# A helical minibinder for nickel-responsive regulator 1

Nickel-responsive regulator 1 belongs to the NikR family of nickel-sensing transcription factors.

Target sequence used: MTIVSVSIPEEMVDEMDTIQKSMGFSGRSELIRAALRGLIADNREKNGISGEVNALIVATHDQSNEEAVTRLKHSFEDIVKTHLHNKLSRRSCAELFLVQGDGSKITSMASAFQKDEGMRSVKLVIV

The binder was a 68-residue design with two helices.

Starting sequence: SERRLLILAIVAIREMIQLFQEYLEEAEEELEEEGSEEVEEDIRSLRAKIRQYRRTLAIVIRKLRRLQ

In silico complex, binder last:
């Protein structure tokens, strides 16, 4: 275990102590480690999205919204490796896209599906 | 690599099973409130898909283990 000394503004220390007590951390060190683990995880996720990536995009929609799915798929055809269509019920469909390519383009595709009014849900899973 | 493809398949199959289960729960609630032949058919279809995907998942997991 390595010891690191840091300078923290008094106001921030007061806020840390409040959070430590309310969330049940055993002390300042536990709280700081938890916060850093969260930030490290967030940073790794961001870095994993940049560059060559493999991901899944799962979108659910009304059966009547299939034209929008076709249009959106065409806009991102260069990253789509596989597309599977599943009927979930008499009214609902799920599209599963296996995508590979630039991480920023993959997040753009997920965002484009998410913004379409006929999509019920969109999930992006980085692999 | 083959290992990476099998991991991707496992993740995809698990995501679909979860989605089918969510829709199955909604359909089962609908059946209790106001059942219909259409709701009953949705339930049968979703249960069949879950069984199929679970079988496929088991096969893919075994293939992945054999690569180690």
């Amino acid at each position: 275990m390595t010891i690191v000394s840091v300078s923290i503004p008094e106001e921030m220390v007061d806020e840390m102590d409040t959070i430590q007590k309310s969330m049940g951390f055993s002390g300042r060190s536990e709280l700081i480690r938890a916060a850093l683990r969260g930030l490290i995880a967030d940073n790794r996720e961001k870095n994993g999205i940049s560059g060559e990536v493999n991901a899944l995009i799962v979108a659910t929609h009304d059966q009547s919204n299939e034209e929008a799915v076709t249009r959106l798929k065409h806009s991102f055809e260069d990253i789509v490796k596989t597309h599977l269509h599943n009927k979930l019920s008499r009214r609902s469909c799920a599209e599963l896209f296996l995508v590979q390519g630039d991480g920023s383009k993959i997040t753009s595709m997920a965002s484009a599906f998410q913004k379409d009014e006929g999509m019920r849900s969109v999930k992006l899973v980085i692999v | 690599s083959e290992r990476r493809l099998l991991i991707l398949a496992i993740v995809a199959i698990r995501e679909m099973i979860q989605l089918f289960q969510e829709y199955l729960e909604e359909a089962e609630e609908e059946l209790e409130e106001e059942g219909s032949e259409e709701v009953e058919e949705d339930i049968r279809s979703l249960r069949a898909k879950i069984r199929q995907y679970r079988r496929t998942l088991a096969i893919v997991i075994r293939k992945l283990r054999r690569l180690q």

The site lay mainly on the target's β-strands, where hydrophobic Leu56, Leu96 and Leu98 were accompanied by polar Asn86 and basic Arg120 and Lys123. Target loops supplied Leu88, Ser89, Arg90 and Val127.

All structures, and all gains or losses in binding, were computed rather than measured. Each mutant was compared with its parent, the best design at that point.

## G35P

The change G35P left predicted binding about the same. Neither glycine nor the more rigid proline made steady contact with the target from this binder loop, although the pose shifted. The starting design remained the parent.

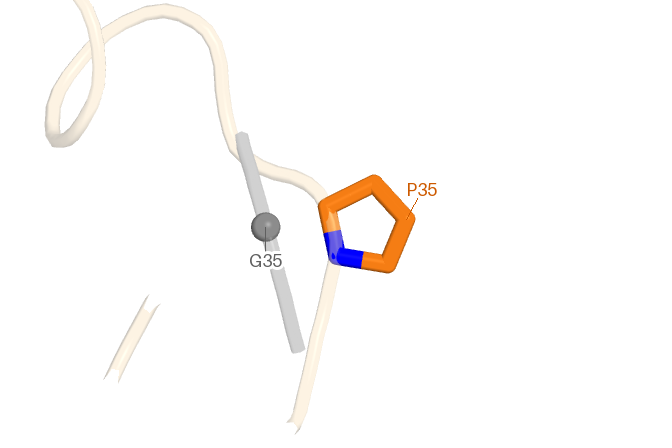
G35P is shown with the old residue in gray and the new in orange; target residues, blue in close-ups, are too distant to appear here. Each close-up shows one of several predicted models, with close polar atoms joined by dashes; the description keeps to bonds found in a majority of the models.

## A12V + E38R

With A12V + E38R, computed binding went down. In the parent, Ala12 rested against target Leu56 and Leu96, and Glu38 formed a salt bridge with target Arg90. The mutant could not be placed reliably. Charge repulsion or crowding by valine could have been responsible, but this pair did not distinguish them.

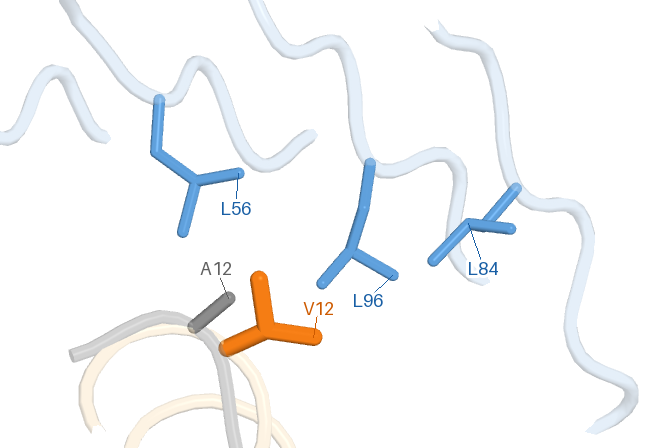
A12V is shown with target Leu56, Leu84 and Leu96.

## I7N + Y23D

The predicted effect of I7N + Y23D was strongly negative. Binder Ile7 had only grazed target Val127, whereas Tyr23 had lain against target Leu88 and Ser92. No dependable pose emerged. Replacing an aromatic ring with a short, charged group beside a leucine seemed the likelier cause, though neither change was tested alone.

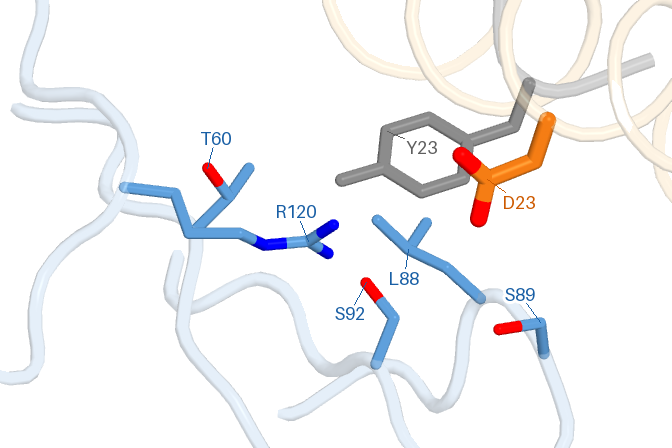
Y23D is shown with target Thr60, Leu88, Ser89, Ser92 and Arg120.

## I61R

I61R made little difference to computed binding and was set aside. Neither side chain at this position on the binder's second helix touched the target consistently, which may explain why the added charge was tolerated.

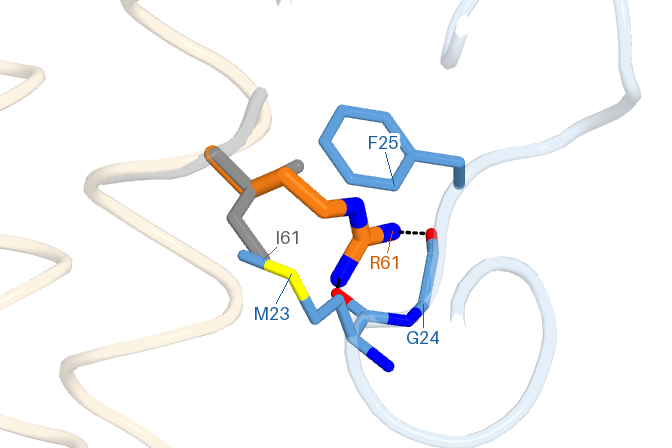
I61R is shown with target Met23, Gly24 and Phe25.

## L19I

For L19I, the predicted effect was neutral. Binder Leu19 touched target Thr60, and isoleucine reached both Thr60 and Leu88. Rearranging the same hydrophobic bulk thus added a contact without a clear benefit, and the parent was retained.

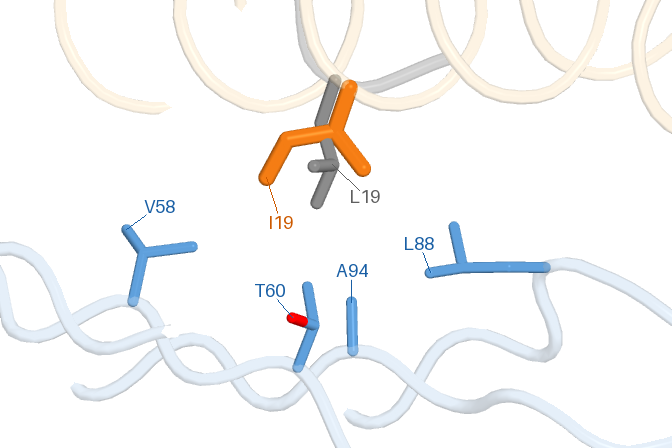
L19I is shown with target Val58, Thr60, Leu88 and Ala94.

## L46K

Computed binding fell with L46K. Binder Leu46 had nestled against target Leu88, whereas lysine hydrogen-bonded to that residue's backbone. The pose moved: binder Glu15 gained contact with target Val58, but binder Asp42 lost its contact with Ser89 and its salt bridge to Arg90. The hydrogen bond apparently did not repay the lost fit against the target loop.

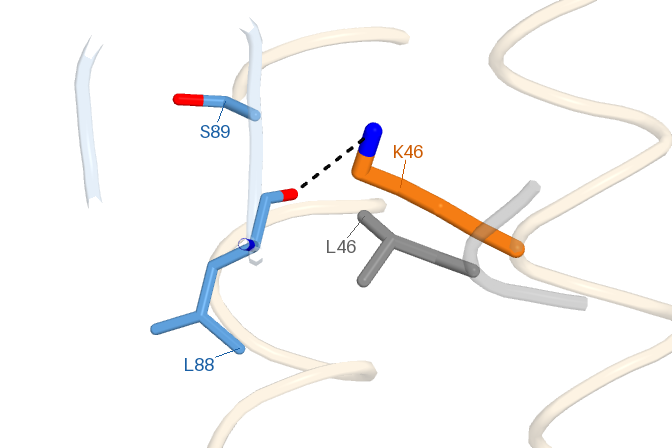
L46K is shown with target Leu88 and Ser89.

## A12W

A12W sent predicted binding sharply down. The methyl group of binder Ala12 had fitted against target Leu56 and Leu96, and with tryptophan no reliable complex was found. The large indole probably had no room between helix and sheet.

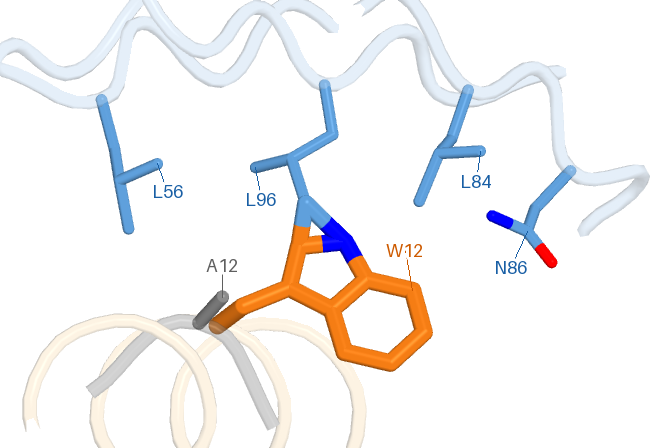
A12W is shown with target Leu56, Leu84, Asn86 and Leu96.

## L19E

L19E had a negative predicted effect. Binder Leu19 had sat against target Thr60, while the mutant's placement was uncertain. Since isoleucine had been tolerated, the likely cost was that of stripping water from a carboxylate in largely nonpolar surroundings.

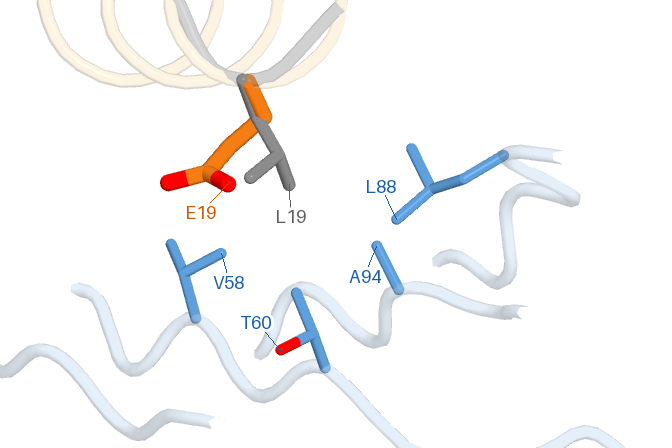
L19E is shown with target Val58, Thr60, Leu88 and Ala94.

## A12V

On its own, A12V left computed binding essentially unchanged and was not kept. Valine held on to target Leu56 but not Leu96, and binder Tyr23 gained contact with target Arg120. This tolerance pointed to the charge reversal, E38R, as the main liability in the earlier pair.

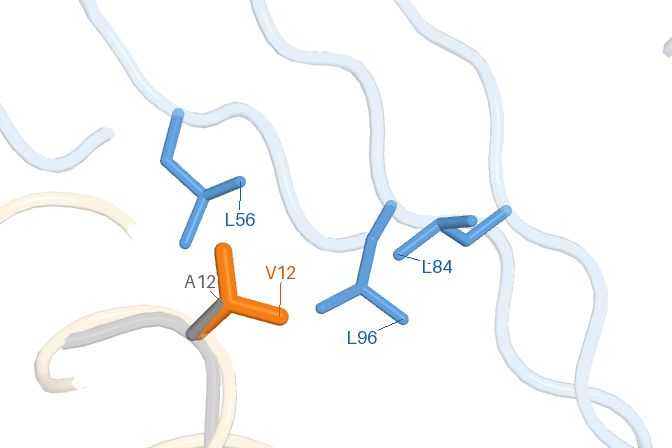
A12V is shown with target Leu56, Leu84 and Leu96.

## F20L + V39I

Predicted binding went down for F20L + V39I. Binder Phe20 had leaned on target Leu88, whereas Val39 had no steady partner on the target. The mutant gave no trustworthy pose. Leucine may have covered Leu88 less well than the ring, but a contribution from V39I could not be excluded.

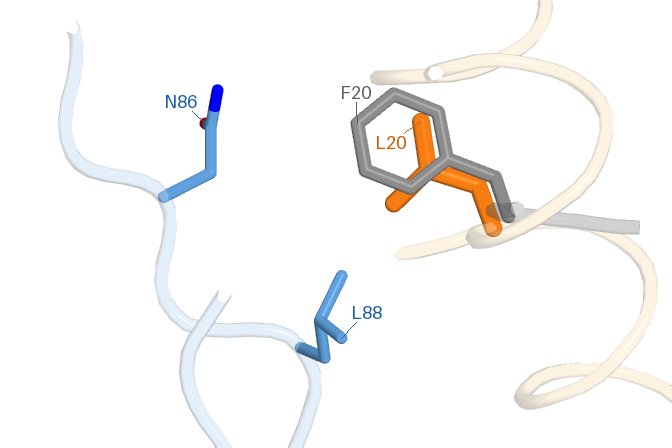
F20L is shown with target Asn86 and Leu88.

## E38D

E38D was neutral in the predictions, so the parent kept glutamate. Aspartate preserved both the packing and the salt bridge with target Arg90, suggesting that negative charge mattered more here than side-chain length.

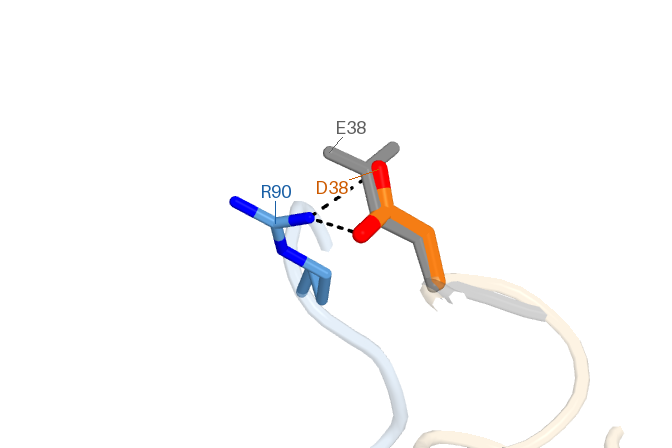
E38D is shown with target Arg90.

## F20Y + V39S

The pair F20Y + V39S lowered computed binding. It added a hydroxyl to the binder ring that had met target Leu88, and put serine at a position lacking steady target contact. No pose could be assigned with confidence. A buried hydroxyl or a less stable binder helix was plausible, but the changes were not separated.

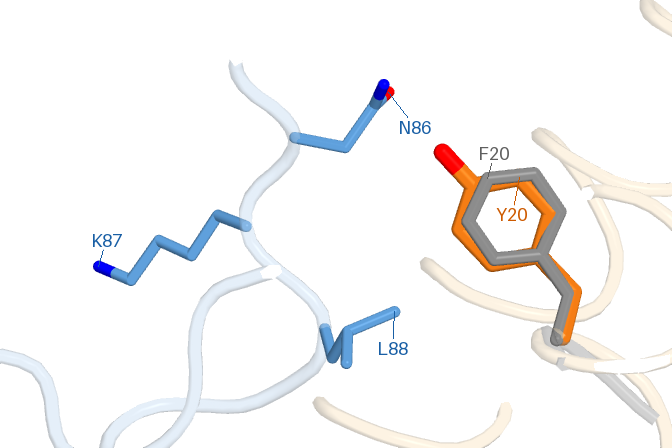
F20Y is shown with target Asn86, Lys87 and Leu88.

## I13A

With I13A, computed binding went up, and this mutant replaced the starting design as the parent. Neither residue at binder position 13 made steady contact with the target, so the contacts did not explain the gain. Alanine's greater preference for helices may have contributed.

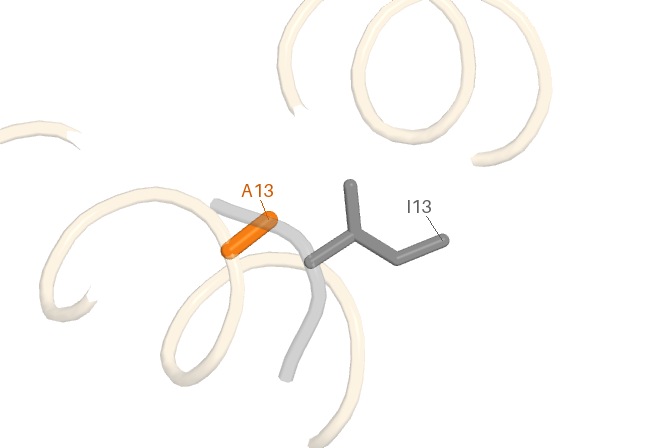
I13A is shown with no target residue near enough to draw.

## L8R + K49T

L8R + K49T had a strongly negative predicted effect. In the parent, Leu8 lay against target Val127, while Lys49 only brushed target Asn86 and Lys87. The mutant had no reliable pose. A charge replacing a hydrophobic contact was the more obvious suspect, although K49T could have shared the blame.

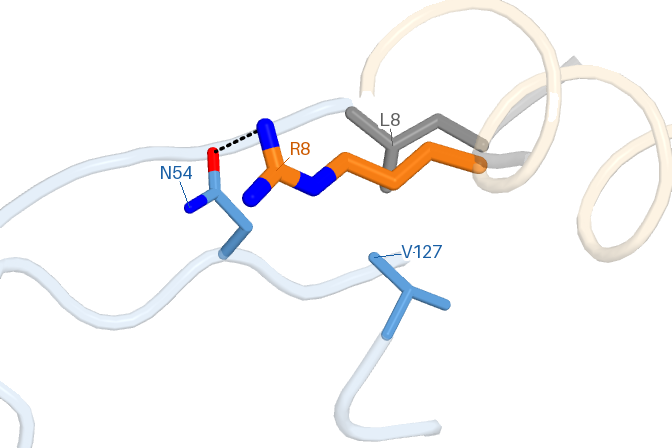
L8R is shown with target Asn54 and Val127.

## T56A

Computed binding held level with T56A, and the change was dropped. Neither threonine nor alanine at this second-helix position engaged the target steadily. Alanine outside the interface was evidently not a general route to improvement.

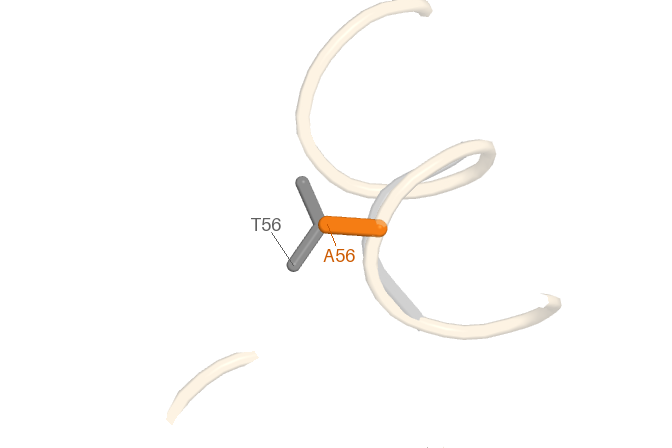
T56A is shown with no target residue near enough to draw.

## L8I

The predicted effect of L8I was positive, and it joined I13A in the parent. Where binder Leu8 had touched target Val127, isoleucine also reached Asn54 and Leu98. Elsewhere, binder Val11 met Val127, Tyr23 hydrogen-bonded to target Arg120, and Glu30 formed a salt bridge with target Arg90, while Ala12 lost target Leu96. Branching nearer the backbone may have seated the first helix better on the sheet.

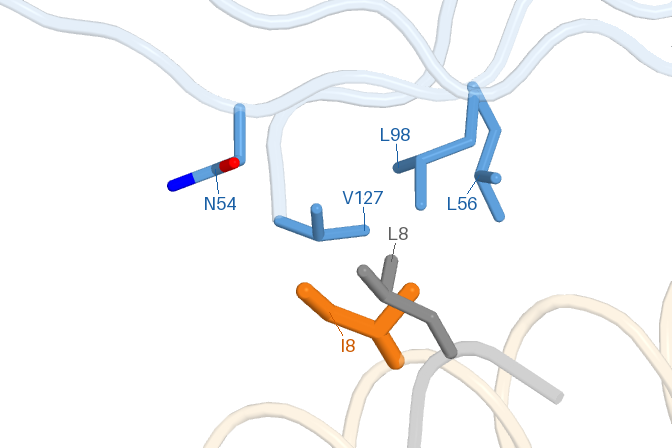
L8I is shown with target Asn54, Leu56, Leu98 and Val127.

## L46F

With L46F, computed binding dropped steeply. Phenylalanine still contacted target Leu88, but the pose shifted. Binder Glu26 gained a salt bridge to target Arg120, while binder Ile8, Phe20 and Glu30 lost target Asn54, Asn86 and Arg90, respectively. Together with L46K, this suggested that the position needed leucine's size and shape as well as its hydrophobicity.

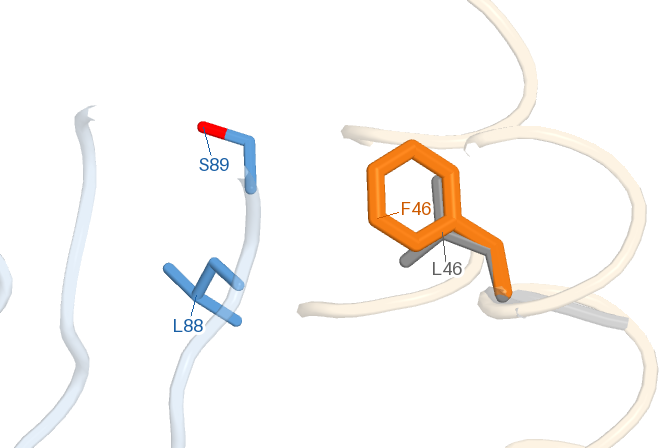
L46F is shown with target Leu88 and Ser89.

## L19V + I61R

Predicted binding rose with L19V + I61R, and both changes were carried forward. In this parent Leu19 touched target Thr60 and Leu88; valine kept only Leu88. Binder position 61 still had no steady contact. Binder Glu26 gained a salt bridge to target Arg120, while Ile8 lost target Asn54 and Glu30 lost its bridge to target Arg90.

The earlier neutral result for I61R hinted that the smaller valine was responsible, perhaps by letting the helix settle differently. However, that result came from another parent, and L19V was never tested alone.

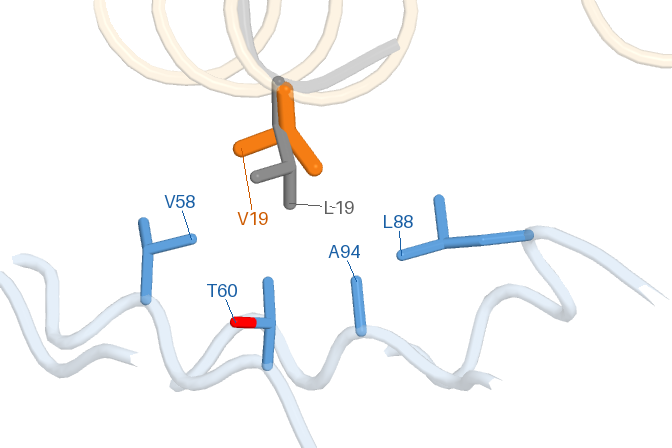
L19V is shown with target Val58, Thr60, Leu88 and Ala94.

## L31Q

L31Q had no appreciable predicted effect and was not adopted. Neither leucine nor the polar glutamine at this first-helix position made lasting contact with the target.

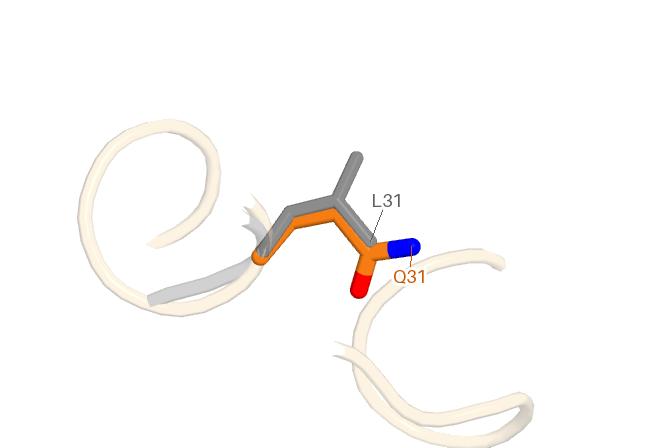
L31Q is shown with no target residue near enough to draw.

## The resulting design and the target's preferences

The best design carried L8I + I13A + L19V + I61R. Its predicted binding was far better than that of the starting design, and its interface was modelled with confidence.

Final sequence: SERRLLIIAIVAAREMIQVFQEYLEEAEEELEEEGSEEVEEDIRSLRAKIRQYRRTLAIVRRKLRRLQ

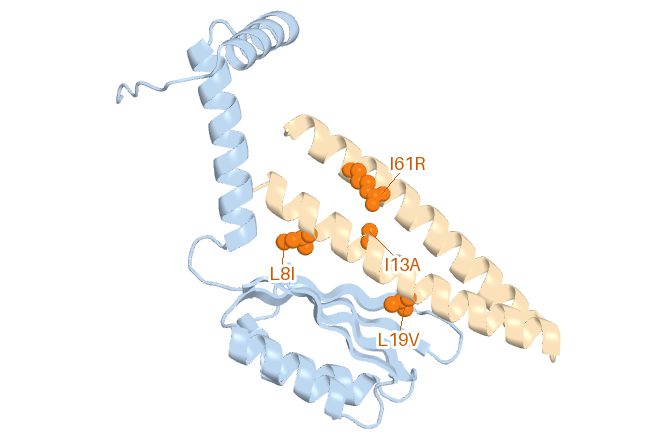
The final complex is shown with the target in pale blue, the binder in pale orange and the side chains that differ from the start as orange spheres.

The predictions favored a hydrophobic stripe of carefully sized side chains on the binder's first helix. Ile8, Val11 and Ala12 together covered target Leu56, Leu98 and Val127, and Met16 met target Asn86 and Leu96. Position 12 suited a small residue, alanine or valine, and position 19 an aliphatic one. Binder Val19, the aromatic Phe20 and Tyr23, and Leu46 from the second helix gathered around target Leu88.

Polar partners completed the modelled interface. Binder Glu15 paired with target Lys123, Glu26 with target Arg120, and Glu38 and Asp42 with target Arg90; either acid served at position 38. Binder Tyr23 and Tyr53 hydrogen-bonded to target Arg120 and Asn86, respectively. Away from the contacts, alanine was preferred to isoleucine at position 13.

The predictions disfavored large aromatic groups at binder positions 12 and 46, glutamate at 19 and lysine at 46. On the less certain evidence of paired changes, they also argued against arginine at 8 or 38 and against replacing Phe20 or Tyr23.